Designing a minibinder against a mycobacterial STAS domain

The surface covered by this binder took in a few strands, one side of a helix and several loops of a STAS domain-containing protein from Mycobacteriaceae. It mixed hydrophobic side chains with charged ones and exposed backbone. The binder was a helical miniprotein of 91 residues.

Target sequence: MYGNPTFDCNGAEIRAHCRQLATVVTIKGRLDDLNTDRATRYTRRFILAEKPFVLDLSGLTSISHEAISLLFTVDDVCAAAGVEWSLVASRSVEQVLRECDIEFTAAGSVPEALNHFADAMVARRQLLPLLTKTA

Starting binder: SMKEAIIAFLDEQLDEVANLRMIVEVLKAADPEEQQEILDFFSGEQPKQIAFLRKQSEESDNFQAVLDEALEFLQKRKEFLEAMKEYVEAQ

Computed backbone of the complex, before any changes:
């Protein structure tokens, strides 16, 4: 039994796996100004065209204010690629976002984020046949 | 039920295809040094598929073409599994 392996990023562990509905990148441990650039570079590798993305930070015990730049980079890369994405935050992440007066809508869990993308996919499939009939 | 078990199996197969497609797409975007890091990173997860890709990265004159062929194969397998799933769902 094996999950996808972890990437050790000097205090953070990063894992990526892709399912039918979305790619999930999970970061556990600590993000700070010393490892944020490397963690960001690694994470953006997994933002793929035509596949929704989940950034799972629920296992982060510590995030510096500077490391919030990772969230903005993911947002920028996803926007440029036309990729819908969802954040799952830990209490630490929520606290720092609040301290920085930054608003991010976060899902309560990875399953919740995936269910959102599943619902959106079903809605699109139902709509497409109706649109082709009216053309 | 048997229908539900077959659908669960097909969904598992589709998840494996999606994950391998991710790996191939990441490899296509990477330079050769990064490609070795990626192959090392995933070597414990899908060892037969990664071993094949590693061998090709060392032996092929055009590794990008190998990755393109892999994407094509994975797309056909995805379509096959989706068709099987649709058939089973209709029963």
């Amino acid at each position: 039994m094996y999950g996808n392996p972890t990437f050790d990023c000097n205090g953070a562990e990063i894992r990526a796996h892709c399912r039918q509905l979305a790619t999930v990148v999970t970061i556990k441990g600590r993000l700070d100004d010393l490892n944020t650039d490397r963690a960001t570079r690694y994470t953006r590798r997994f933002i793929l065209a035509e596949k929704p993305f989940v950034l799972d930070l629920s296992g982060l015990t510590s995030i510096s204010h500077e490391a919030i730049s990772l969230l903005f980079t993911v947002d920028d890369v996803c926007a440029a690629a036309g990729v819908e994405w969802s954040l799952v935050a830990s209490r630490s992440v929520e606290q720092v976002l609040r301290e920085c007066d930054i608003e991010f809508t976060a899902a309560g869990s990875v399953p919740e984020a995936l269910n959102h993308f599943a619902d959106a996919m079903v809605a699109r499939r139902q709509l497409l046949p109706l649109l082709t009939k009216t053309a | 039920s048997m229908k539900e078990a077959i659908i669960a199996f097909l969904d598992e197969q589709l998840d494996e295809v999606a994950n391998l497609r991710m790996i191939v797409e990441v490899l296509k975007a990477a330079d050769p040094e990064e490609q070795q890091e990626i192959l090392d990173f995933f070597s414990g997860e899908q060892p037969k598929q990664i071993a094949f890709l590693r061998k090709q990265s060392e032996e092929s004159d055009n590794f990008q073409a190998v990755l393109d062929e892999a994407l094509e194969f994975l797309q056909k397998r995805k379509e096959f599994l989706e068709a099987m799933k649709e058939y089973v769902e209709a029963q």

All structures and changes in binding described here came from computer predictions, and none was measured at the bench. Each design was made from the best design so far and compared with it, and every replacement was in the binder.

1. The first design combined E25Q and F41Q. Glu25, in helix 1, had grazed target Leu48, while Phe41, in helix 2, had rested against target Pro5, Thr6, Phe7 and Tyr42. The prediction was that recognition of the target would improve. Gln25 settled on target Leu48 and hydrogen-bonded to target Glu50, which also gained a salt bridge from binder Arg21. Gln41 kept only faint contacts, and binder Asp15 left target Arg19. Removing a negative charge near target Glu50 may have helped, though neither replacement was tested alone. Both were carried forward.

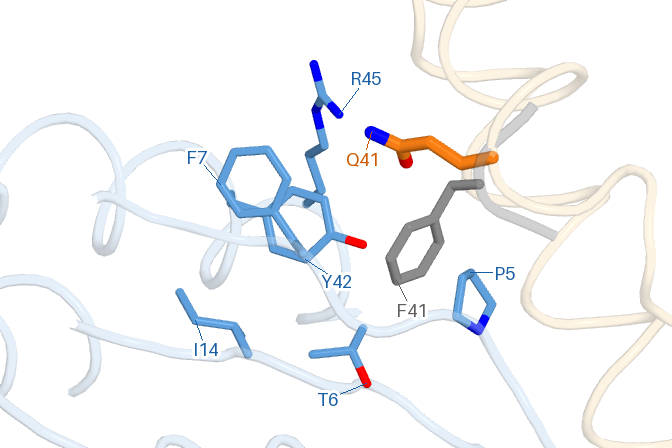
F41Q near target Pro5, Phe7 and Tyr42, with the old side chain in gray, the new one in orange and target residues in blue. Only one of the repeated predictions is pictured each time, with dashes for its possible hydrogen bonds; only those that persist from model to model count as bonds in the text.

2. E34Y replaced a helix 2 glutamate that formed a salt bridge with target Arg45. When it was modeled, the complex was destabilized. Tyr34 lay against target Tyr42 and Arg45, but the bridge was gone, as was the one from binder Glu37 to the same arginine. Aromatic contact apparently could not repay the loss of charge pairing.

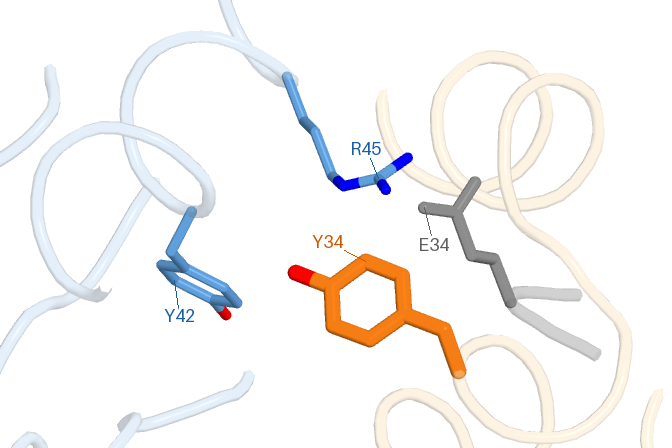
E34Y beside target Tyr42 and Arg45.

3. L14V and E37L changed a helix 1 leucine lying against target Gln20 and a helix 2 glutamate paired with target Arg45. The variant was predicted to bind far worse. It could not be placed reliably on the target, so there were no new contacts to read. Valine's shorter reach or the missing charge could have been responsible.

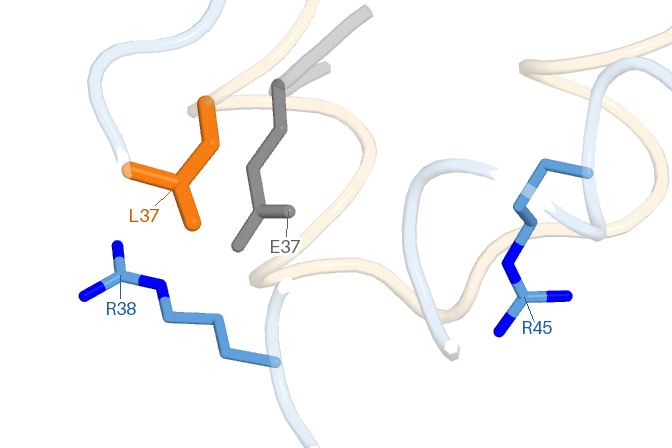
E37L with target Arg38 and Arg45.

4. F42A removed the ring from a loop residue that touched target Asn4 and Pro5. Recognition was expected to deteriorate sharply with this replacement. Of those partners, Ala42 kept only Pro5. Binder Ala18 also lost target Arg19, while binder Glu16 picked up target Tyr2. The ring's bulk probably helped seat the binder against the target's N-terminal loop.

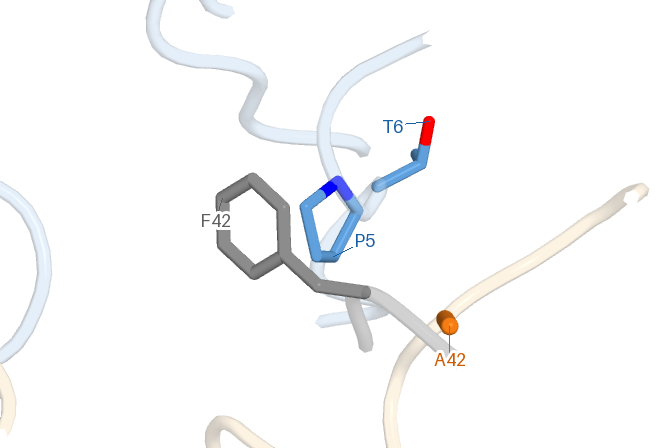
F42A near target Pro5 and Thr6, with the old binder laid onto the new pose.

5. Q25N shortened the glutamine that contacted target Leu48 and hydrogen-bonded to target Glu50. The modeled complex was essentially unaffected. Asn25 made both interactions too, suggesting that an amide of either length could serve. Gln25 stayed.

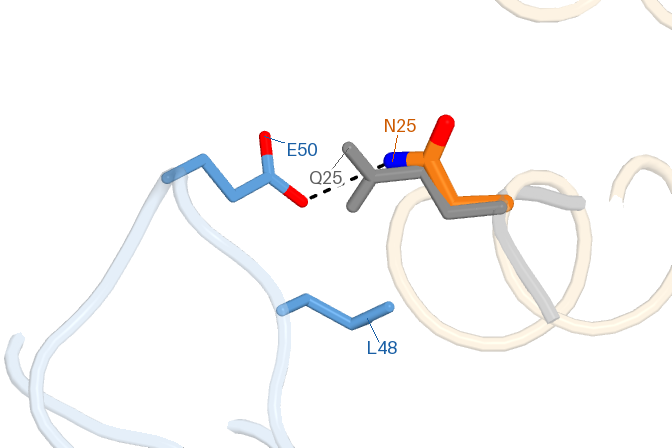
Q25N beside target Leu48 and Glu50.

6. L14Q and D15P altered neighbors in helix 1, where Leu14 touched target Gln20 and Asp15 hydrogen-bonded to that residue's backbone. Predicted binding was much weaker, and no dependable arrangement of the two chains emerged. Proline lacks the carboxylate for that bond and tends to disrupt helices, but its effect could not be separated from that of L14Q.

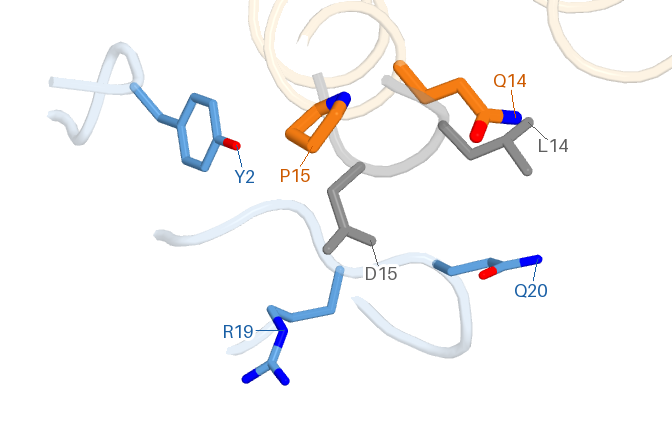
D15P and L14Q with target Tyr2, Arg19 and Gln20.

7. L14Q was next paired with E37L, changing the residues that met target Gln20 and Arg45, respectively. The calculation indicated that recognition would deteriorate greatly, and it left the binder's position uncertain. As in design 3, a nonpolar contact and a salt bridge were altered together, so the cost of losing Glu37 remained unknown.

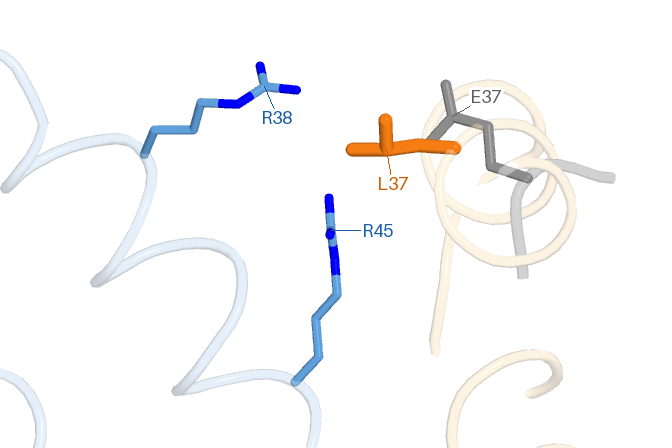
E37L near target Arg38 and Arg45.

8. A18H and N19A changed the part of helix 1 facing a target strand. Ala18 had sat against target Cys18 and Arg19, and binder Asn19 had hydrogen-bonded to target Asn4 and the backbone of target Cys18. When the pair was modeled, the complex was strongly destabilized, with no trustworthy binding geometry. Histidine may have crowded the strand, and alanine could not supply asparagine's side-chain hydrogen bonds.

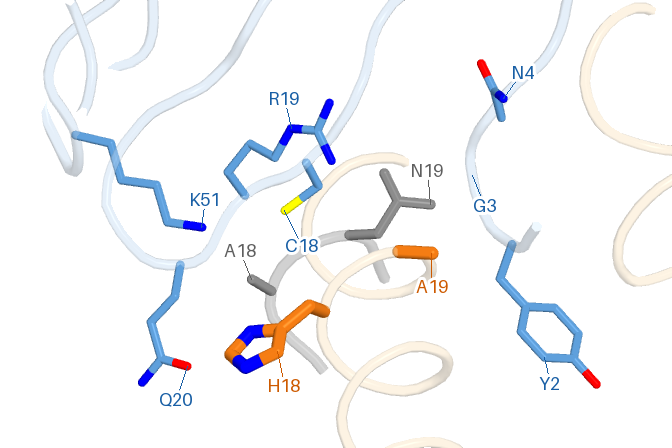
A18H and N19A among target Asn4, Cys18, Arg19 and Gln20.

9. I38K put lysine in place of a helix 2 isoleucine that only brushed target Arg45. The variant was computed to bind far worse and had no well-defined placement. So light a contact did not explain this. Lysine may have repelled the arginine, or the isoleucine may have supported the binder's own fold.

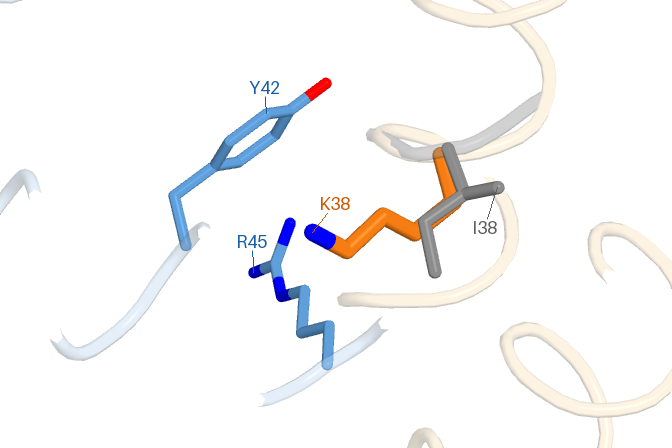
I38K near target Tyr42 and Arg45, with the variant laid onto the earlier design's pose.

10. E45D shortened a binder loop glutamate that skimmed target Met1, Gly3 and Pro5. Recognition was predicted to continue about unaltered. Asp45 made similarly faint contacts, with target Tyr2 and Gly3, as might be expected of a peripheral residue that kept its charge. The replacement was not retained.

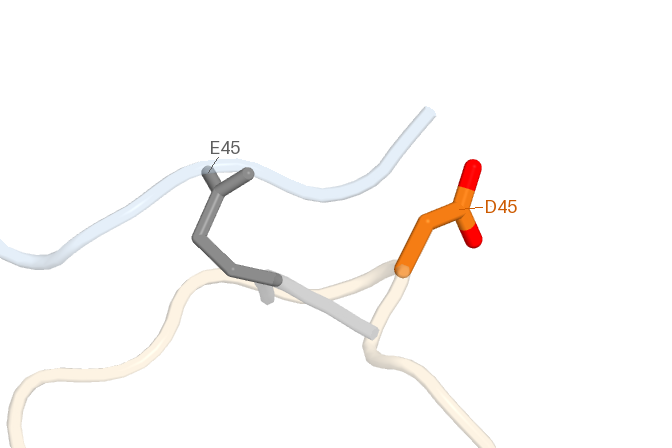
E45D, with the old binder laid onto the new pose and no target residue close enough to draw.

11. M22K replaced a helix 1 methionine nestled among target His17, Cys18, Phe46 and Leu48. In the model, the complex was severely destabilized, and the binder's location became unclear. Lysine is similarly long and flexible, but this largely hydrophobic patch probably offered little to compensate for burying its charge.

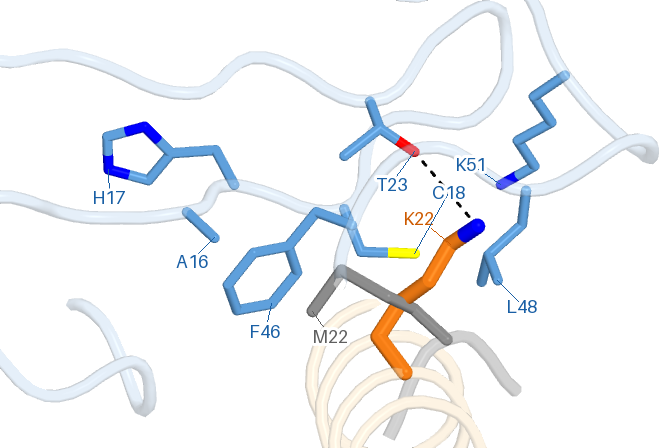
M22K amid target His17, Cys18, Phe46 and Leu48.

12. M22V put a small, branched hydrophobic residue at the same position, facing the same patch. This variant was also predicted to bind far worse, again without a credible docked structure. Hydrophobicity alone therefore seemed insufficient. The two results suggested that the patch needed both methionine's reach and its nonpolar character.

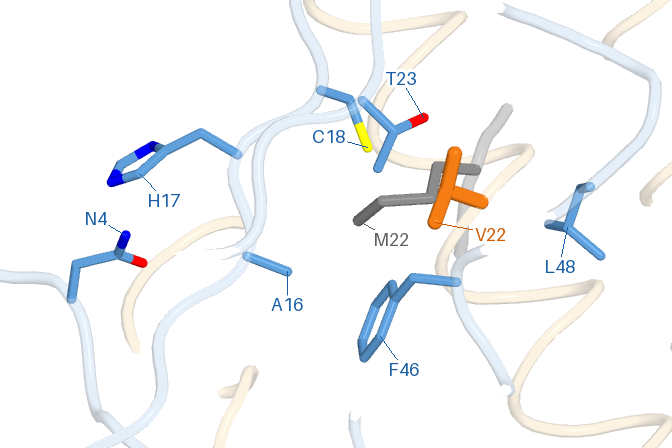
M22V with target Ala16, His17, Cys18, Phe46 and Leu48.

13. L14E and Q41R introduced charges at the leucine touching target Gln20 and at the glutamine loosely adjoining target Pro5, Phe7 and Tyr42. Recognition was expected to fall steeply, and the resulting interface was too uncertain to interpret. Either the loss of leucine's nonpolar surface or a new positive charge near target Arg45 might have contributed.

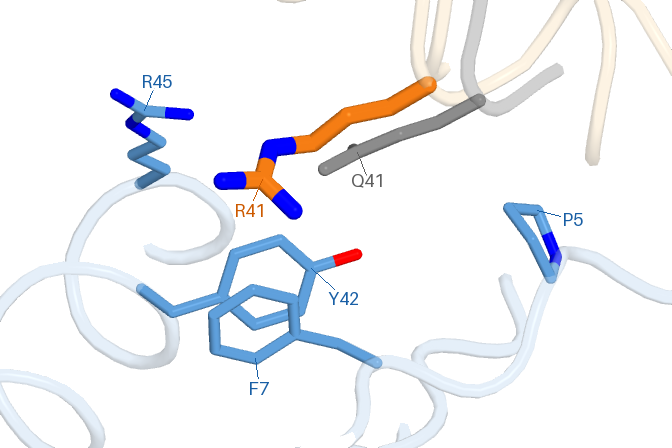
Q41R near target Pro5, Phe7, Tyr42 and Arg45.

14. A18L and F42H changed the alanine against target Cys18 and Arg19 and the phenylalanine against target Asn4 and Pro5. Modeling them gave a much less stable complex. Leu18 touched target Cys18 and Gln20, His42 met target Phe46 in place of the old partners, and binder Asp15 lost its hydrogen bond to the target Gln20 backbone. Leucine may have pushed helix 1 out of position, although the more polar ring could also have mattered.

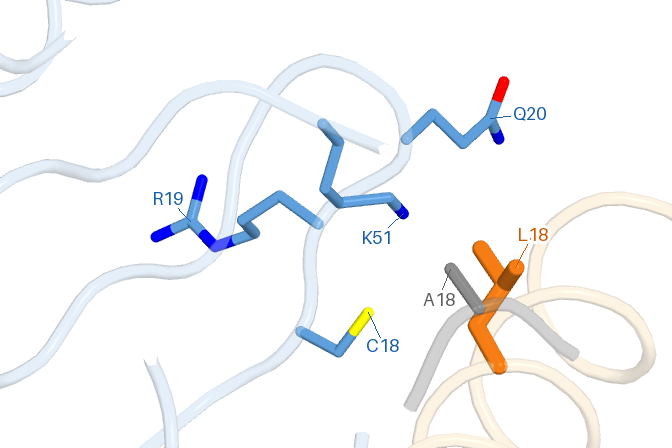
A18L beside target Cys18, Arg19, Gln20 and Lys51.

15. A18K changed only the alanine facing target Cys18 and Arg19. Computed binding was far poorer, with no reliable fit to the target. Repulsion from target Arg19 or Lys51 was possible, but lack of room would better fit all three larger residues tried here, bearing in mind that histidine and leucine came with second replacements.

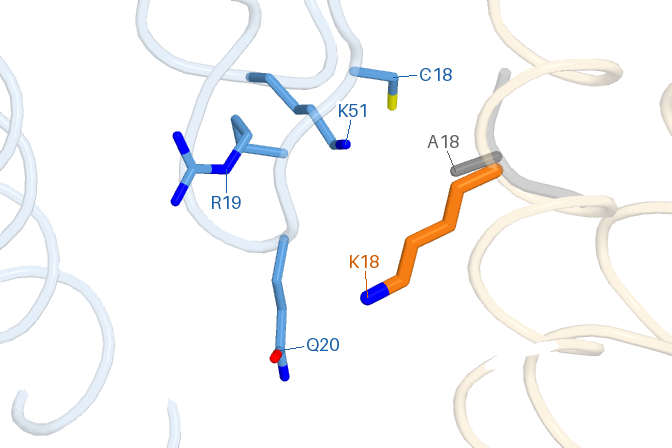
A18K with target Cys18, Arg19, Gln20 and Lys51.

16. Q25K and Q41Y replaced the glutamine contacting target Leu48 and Glu50 and the one grazing target Pro5, Phe7 and Tyr42. The prediction was that recognition would deteriorate. Yet Lys25 kept target Leu48 and formed a salt bridge with target Glu50, and Tyr41 pressed against all three of its target neighbors. Binder Ala18 did lose target Arg19, but the contacts offered no clear explanation.

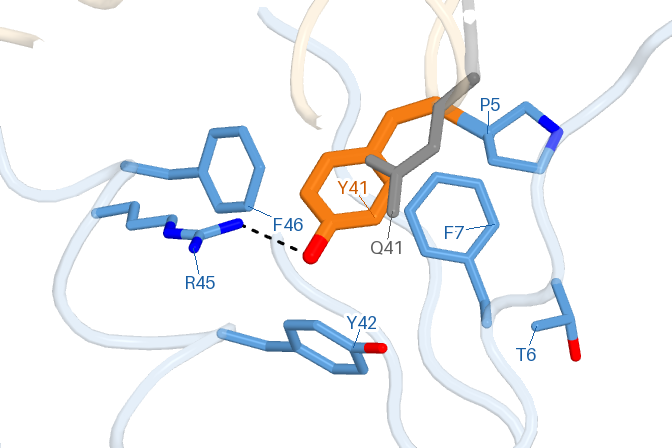
Q41Y among target Pro5, Phe7 and Tyr42.

17. L14Q was now made alone, at the leucine lying against target Gln20. The modeled complex was greatly destabilized, and the binder could not be positioned with any certainty. This replacement could thus have sufficed to sink designs 6 and 7. Leucine's nonpolar bulk may have supported the contact, the binder's own helix packing, or both.

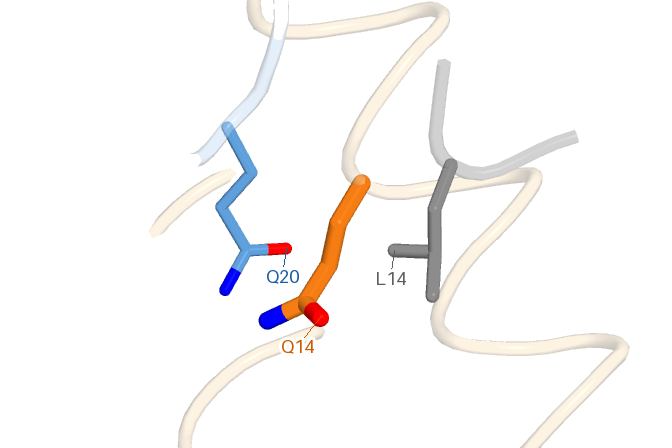
L14Q beside target Gln20.

18. A30L enlarged an alanine in the loop between helices 1 and 2 that had no consistent contact with the target. The variant was predicted to bind far better. Leu30 reached target Arg45, while binder Asp15 and Gln41 closed in on target Arg19 and Pro5, respectively. Leucine probably covered the hydrocarbon part of target Arg45, adding contact without giving up salt bridges as E34Y had. This became the best design so far.

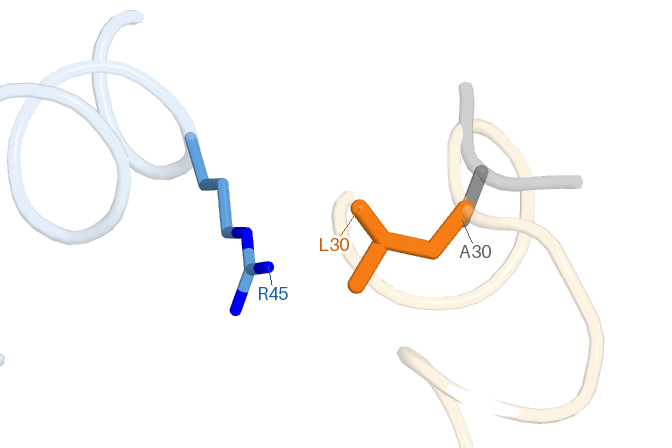
A30L beside target Arg45.

19. E34D and F42W were added to that design, in which Glu34 paired with target Arg45 and Phe42 touched target Pro5. Recognition was expected to stay about the same. Asp34 preserved the salt bridge, and Trp42 spread over target Gly3, Asn4 and Pro5, although binder Gln41 lost its contact with that proline. Keeping an acid and a large aromatic ring seemed to be enough. Neither replacement was carried forward.

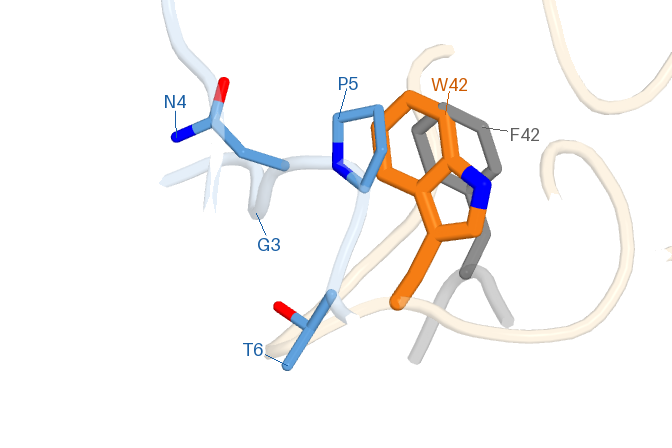
F42W with target Gly3, Asn4, Pro5 and Thr6.

The best design overall was design 18, carrying E25Q, A30L and F41Q. It was predicted to bind far better than the starting binder, and its interface was modeled with confidence.

Final binder: SMKEAIIAFLDEQLDEVANLRMIVQVLKALDPEEQQEILDQFSGEQPKQIAFLRKQSEESDNFQAVLDEALEFLQKRKEFLEAMKEYVEAQ

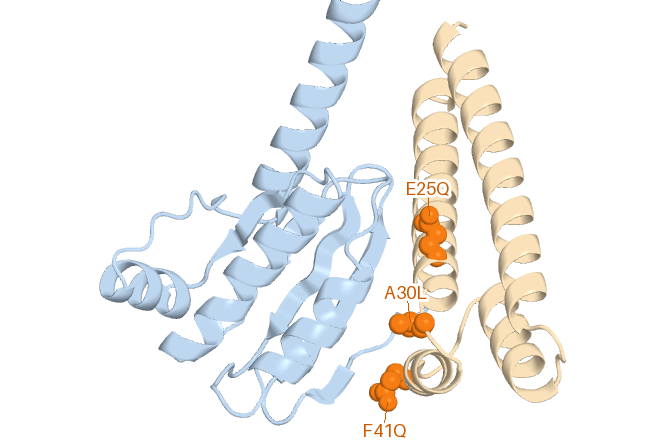
The whole final complex, with the target in pale blue, the binder in pale orange and side chains that differ from the start as orange spheres.

The predictions favored a binder whose first helix lay closely along the target's strands. That meant leucine at binder position 14 against target Gln20, a small residue at 18 against target Cys18 and Arg19, and a long nonpolar methionine at 22 reaching target Phe46 and Leu48. Binder Asp11, Asp15 and Asn19 supplied hydrogen bonds, although none was tested alone. A neutral amide at binder position 25 suited target Glu50, which also paired with binder Arg21.

Around target Arg45, the predictions favored leucine at binder position 30, the one gain traced to a single replacement, together with acids at 34 and 37. By target Pro5 they favored a large aromatic residue at binder position 42, whereas 41 needed no ring. They disfavored glutamine at 14, lysine and probably other bulky residues at 18, a charged or short side chain at 22, tyrosine at 34, lysine at 38 and alanine at 42.